Researcher: The target is a bacterial transposase IS200-like domain-containing protein, with this sequence: MKNERDRKSIRLRNYDYSKPGFYFVTICTYGREESFGNIVDNKMVVNDIGSIIESCWLKITEHFPFTKLDTYQIMPNHMHGIIEIMPNAAGACIEGVQYIEPLQPEIKPQQNKYQKTIPKSICSIVRTYKGAVTRIVRKTEFGMIIWQRNYHDHIIRDKFELERIRKYIRMNPERWYEDRNNPKNFKSKQKC

The starting design is a 63-residue minibinder: MIELTMESIREAFERGDLEELRRLYDAVLEAMRANGGEDDRRLDDLFFKALLAIFIVEQRRNQ

How does it sit?

Modeller: All structures and outcomes here are computed, so real binding may differ. The binder's second helix lies against target Phe160, Glu161 and Arg164, with salt bridges to Arg157 and Asp158. Its third helix runs past target Tyr168 and Arg175 to the strands carrying Phe24 and His152. Its first helix touches target Phe186.

Researcher: Binder Phe47 rests against target Arg164, Ile165 and Tyr168. What does F47Q do?

Modeller: It is predicted to diminish binding. Glutamine only grazes Arg164 and Ile165 and misses Tyr168. A polar amide probably suits this partly greasy surface less well, and the starting design remains the baseline.

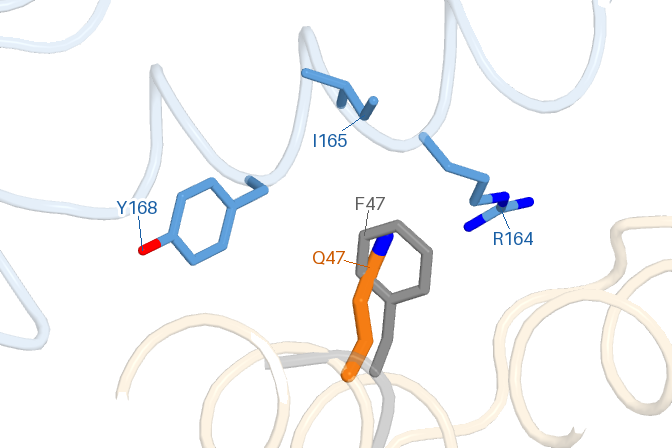
F47Q near target Arg164, Ile165 and Tyr168, with the old side chain gray, the new one orange and target residues blue. Each close-up shows one of several predicted models, with close polar atoms joined by dashes; the text goes by what most predictions agree on, which may be fewer bonds.

Researcher: What about M32R with E58S? Binder Met32 lies against target Phe160 and Arg164, while Glu58 brushes target His152 and Asp153.

Modeller: The pair is predicted to diminish binding sharply. The new arginine still touches Phe160 but brings positive charge close to Arg164, and serine finds no lasting partner. The binder shifts, losing contacts from its Phe47 and Gln59. Repulsion is plausible, though the replacements cannot be judged separately.

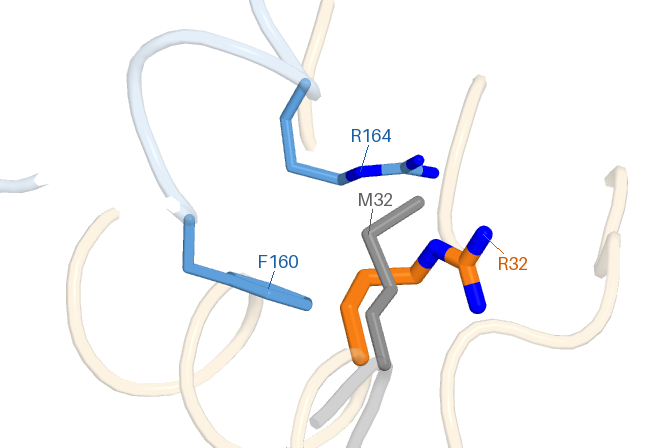
M32R beside target Phe160 and Arg164.

Researcher: Binder Phe48 contacts target Tyr168, Arg175 and Asp179, and Asn62 just reaches target Asn150. How do F48Y and N62Y fare together?

Modeller: They are predicted to boost binding, and this mutant becomes the baseline. Tyr48 keeps the ring contacts with Tyr168 and Arg175 while hydrogen bonding to Asp179, and Tyr62 settles against Asn150. Binder Leu52, Glu58 and Gln59 gain contacts, although Phe47 leaves target Tyr168. The added hydroxyl and the larger surface could each help, but neither can take sole credit.

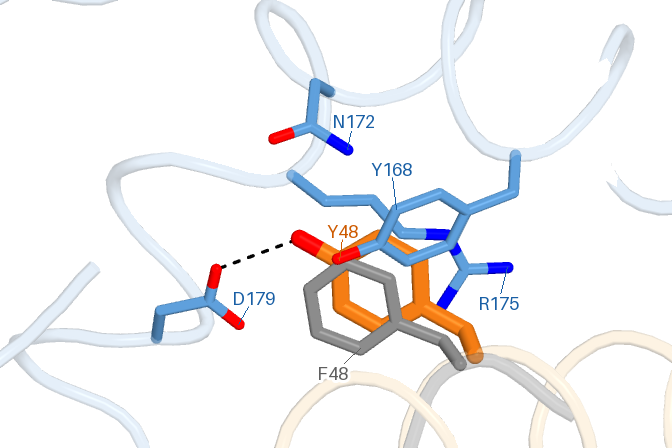
F48Y among target Tyr168, Asn172, Arg175 and Asp179.

Researcher: Binder Leu51 sits against target Phe24 and Tyr168. What happens with L51K?

Modeller: Lysine is predicted to diminish binding. It touches both rings and target Ile165 too, but the binder moves and its Tyr62 loses target Asn150. Placing a charge in this hydrophobic patch probably costs more than the extra contact returns.

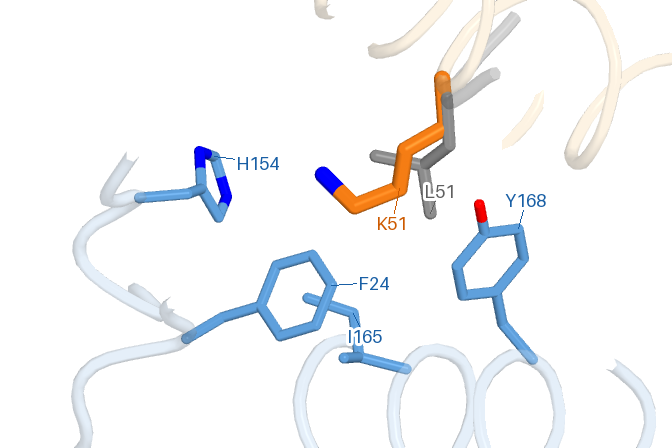
L51K with target Phe24, His154, Ile165 and Tyr168.

Researcher: And N35Q, where binder Asn35 has no consistent contact with the target?

Modeller: Predicted binding is essentially unchanged, so the baseline stays. Glutamine finds no partner either, as might be expected of a similar amide away from the interface. Elsewhere, binder Arg41 comes near the like-charged target Arg175.

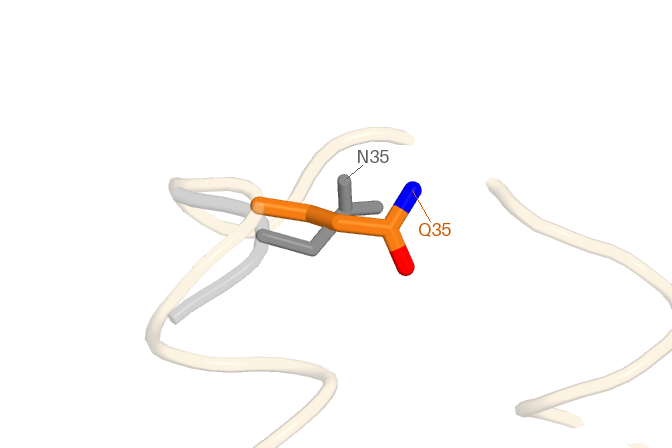
N35Q, with no target residue near enough to draw.

Researcher: Binder Arg33 forms a salt bridge with target Asp158 and leans on Phe160, while Tyr62 meets target Asn150. What of R33A with Y62L?

Modeller: This mutant is predicted to diminish binding greatly. Alanine still touches Phe160 and leucine still touches Asn150, but the salt bridge is gone. That loss is the likeliest cause, although removing the tyrosine ring may contribute.

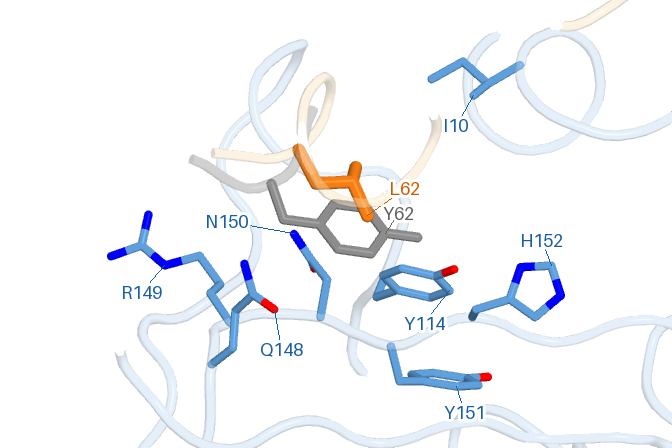
Y62L near target Arg149, Asn150, Tyr151 and His152.

Researcher: Suppose that same Arg33, with its Asp158 and Phe160 contacts, is replaced alone, as R33I?

Modeller: That is also predicted to diminish binding greatly. Isoleucine keeps the Phe160 contact but cannot pair with Asp158. The backbone of binder Gly37 gains a hydrogen bond to target Arg164, while binder Glu58 and Gln59 lose contacts. Both replacements of Arg33 retain Phe160, which suggests that the charge pair is what matters.

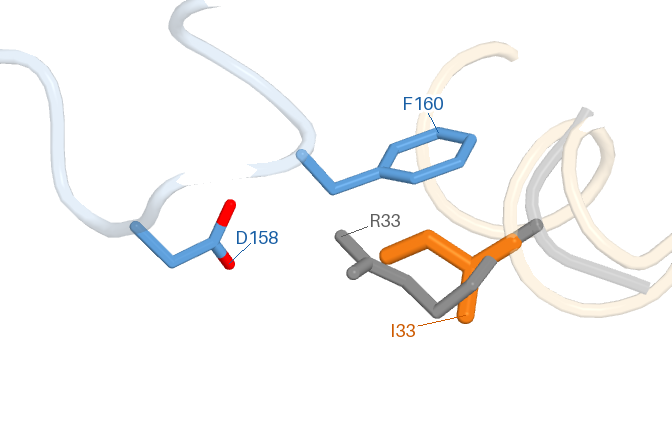
R33I beside target Asp158 and Phe160.

Researcher: Binder Phe13 lies against target Phe186. How does F13Y compare?

Modeller: It leaves predicted binding about level and is not kept. Tyrosine preserves the contact, presumably because the ring does the work. A new salt bridge between binder Lys49 and target Asp179 brings no evident benefit.

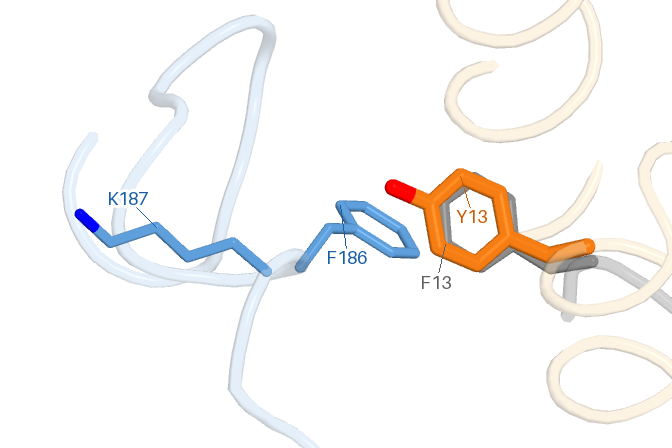
F13Y next to target Phe186 and Lys187.

Researcher: In the baseline, binder Tyr25 hydrogen bonds to target Glu161, and Phe55 contacts target Thr26. What do Y25N and F55Y do?

Modeller: Together they are predicted to diminish binding severely. Asn25 loses the hydrogen bond and only skims target Arg157, while Tyr55 lies against target Tyr151 and His152. The binder shifts, gaining salt bridges but losing contacts from its Phe47, Tyr48 and Leu51. Either the shorter reach at 25 or the bulkier, more polar ring at 55 could be responsible.

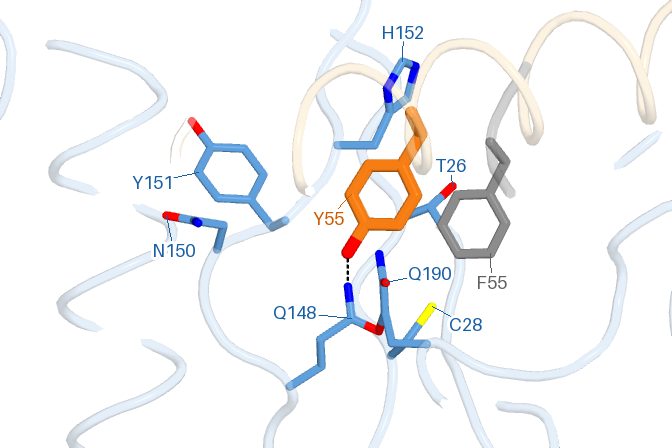
F55Y near target Thr26, Cys28, Tyr151 and His152.

Researcher: Binder Phe47 now rests only on target Arg164. What about F47I?

Modeller: The prediction shows little change in binding, and the baseline holds. Isoleucine makes no persistent target contact, and the binder repositions, bringing its Tyr62 against target His152. So the ring seems dispensable here. Glutamine may have fared worse because it is polar, or because it replaced a ring that then touched more of the target.

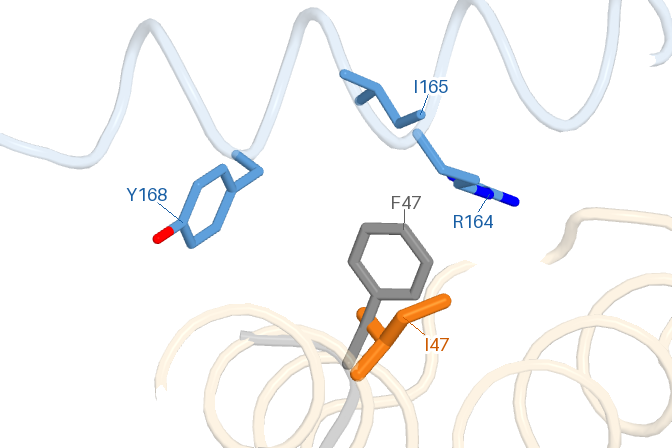
F47I near target Arg164, Ile165 and Tyr168.

Researcher: Returning to binder Phe55, against target Thr26, what does F55I do?

Modeller: Isoleucine is predicted to boost binding, making this the new baseline. It touches target Phe24 and His152 as well as Thr26. A compact, branched hydrophobic side chain apparently fits against these strands better than a large ring.

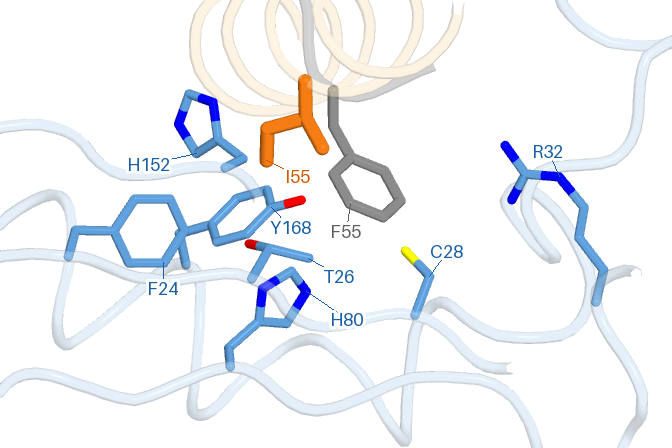
F55I among target Phe24, Thr26, His80, His152 and Tyr168.

Researcher: What about L51M, at the binder leucine that touches target Phe24 and Tyr168?

Modeller: Binding is predicted to stay much the same, so leucine remains. Methionine keeps both contacts and adds target Ile165. Lysine reached the same residues, which suggests that staying uncharged and hydrophobic matters more here than reaching further.

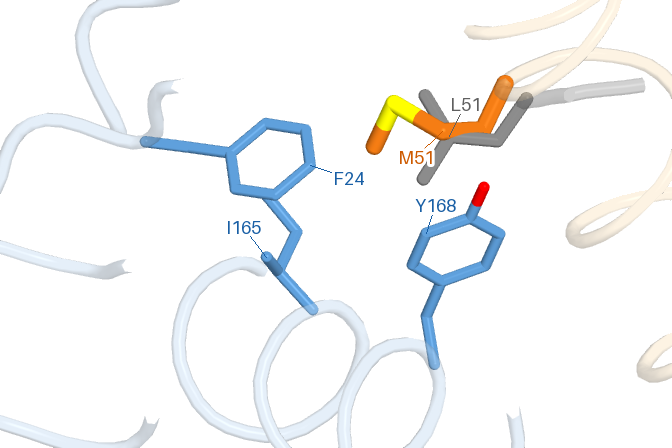
L51M with target Phe24, Ile165 and Tyr168.

Researcher: Binder Phe13 still contacts target Phe186. How does F13Y fare on this baseline?

Modeller: Again, predicted binding hardly moves, and phenylalanine stays. This time tyrosine leaves Phe186, hydrogen bonds to target Asn182 and lies against Pro183 and Lys184. Binder Ile56 also reaches Asn182. This target loop seems to offer roughly equivalent arrangements.

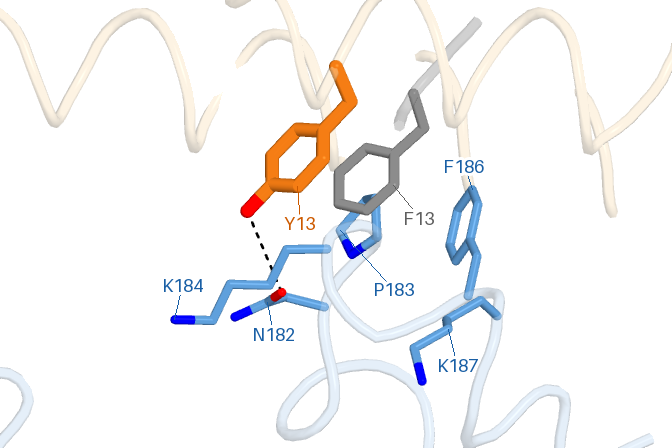
F13Y beside target Asn182, Pro183, Lys184 and Phe186.

Researcher: Binder Ile55 meets target Phe24, Thr26 and His152, and Arg60 sits near the like-charged target Lys187. What of I55K with R60H?

Modeller: The combination is predicted to diminish binding substantially. Lys55 keeps Thr26 and His152 and hydrogen bonds to target Tyr168, but loses Phe24. His60 has no stable partner. I suspect the cost of burying lysine's charge, although the paired replacement leaves that uncertain.

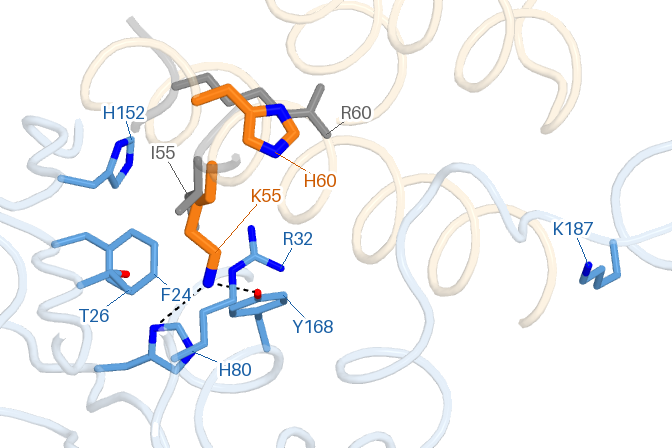
I55K and R60H with target Phe24, Thr26, His152, Tyr168 and Lys187.

Researcher: Binder Tyr48 touches target Tyr168, Arg175 and Asp179, while Glu58 rests against target His152 and hydrogen bonds to it. How about Y48R with E58N?

Modeller: No real change in binding is predicted, and neither is carried forward. Arg48 still lies along Tyr168 and Arg175 and forms a salt bridge with Asp179, a gain perhaps offset by repulsion from Arg175. Asn58 preserves both interactions with His152.

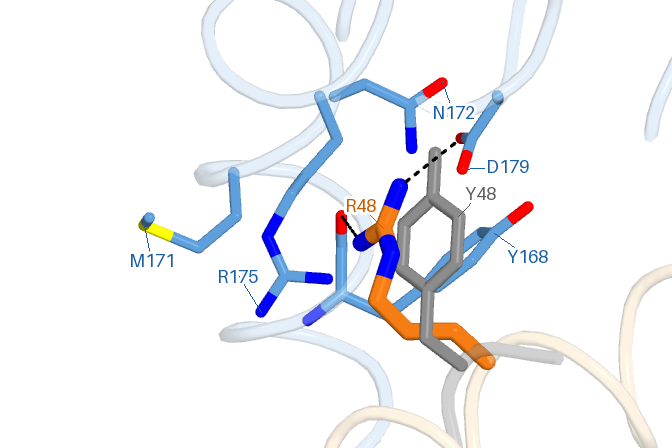
Y48R among target Tyr168, Arg175 and Asp179.

Researcher: What does R60E do, given that binder Arg60 is close to target Lys187?

Modeller: Reversing the charge leaves predicted binding roughly where it was, so the baseline stands. Glutamate removes the like-charge pairing but forms no salt bridge, merely grazing target Arg32. The original repulsion is probably minor.

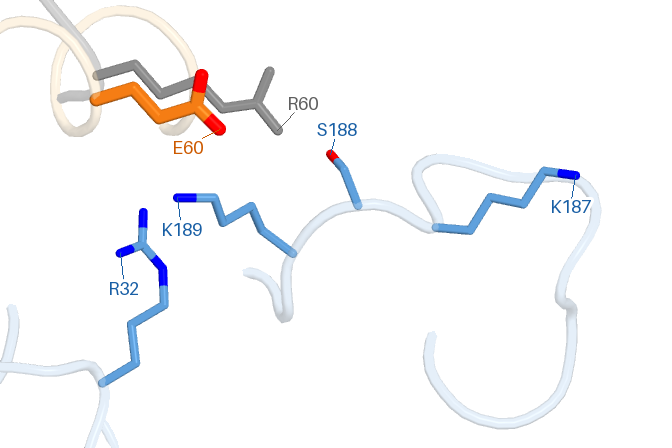
R60E near target Arg32, Lys187, Ser188 and Lys189.

Researcher: And E58N alone, where binder Glu58 both touches and hydrogen bonds to target His152?

Modeller: Its predicted effect on binding is negligible, and it is not kept. Asparagine retains the hydrogen bond with less surface contact, suggesting that a negative charge is unnecessary here.

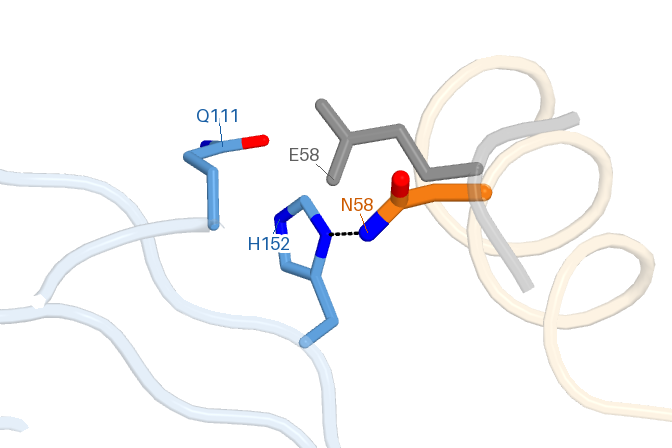
E58N beside target Gln111 and His152.

Researcher: Which design comes out best overall?

Modeller: The one carrying F48Y, F55I and N62Y. It is predicted to bind better than the start, with a confidently modelled interface. Its sequence is: MIELTMESIREAFERGDLEELRRLYDAVLEAMRANGGEDDRRLDDLFYKALLAIIIVEQRRYQ

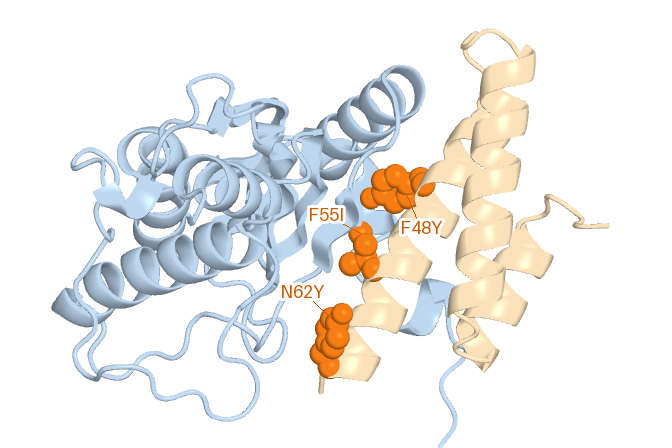
The final complex, with the target pale blue, the binder pale orange and side chains that differ from the start as orange spheres.

Researcher: What does this target want from a binder?

Modeller: The predictions favor arginine at binder position 33, paired with target Asp158, and a hydrophobic center: leucine or methionine at 51 against target Phe24 and Tyr168, and compact isoleucine at 55 against target Phe24, Thr26 and His152. They also favor tyrosines at 48 and 62, near target Asp179 and Asn150, though these are supported only as a pair, and arginine appears tolerable at 48.

Binder Tyr25 and Met32, facing target Glu161, Phe160 and Arg164, look worth keeping, with the caveat that each changes only alongside another replacement. Position 47 accepts phenylalanine or isoleucine, and 58 accepts glutamate or asparagine as a hydrogen-bond partner for target His152. Positions 13, 35 and 60 appear to have some latitude.

The predictions argue against losing the Asp158 salt bridge, placing glutamine at 47 or putting lysine at 51. Lysine at 55 and arginine at 32 are probably best avoided too. Extra contacts alone do not improve predicted binding unless their chemistry suits the surface they meet.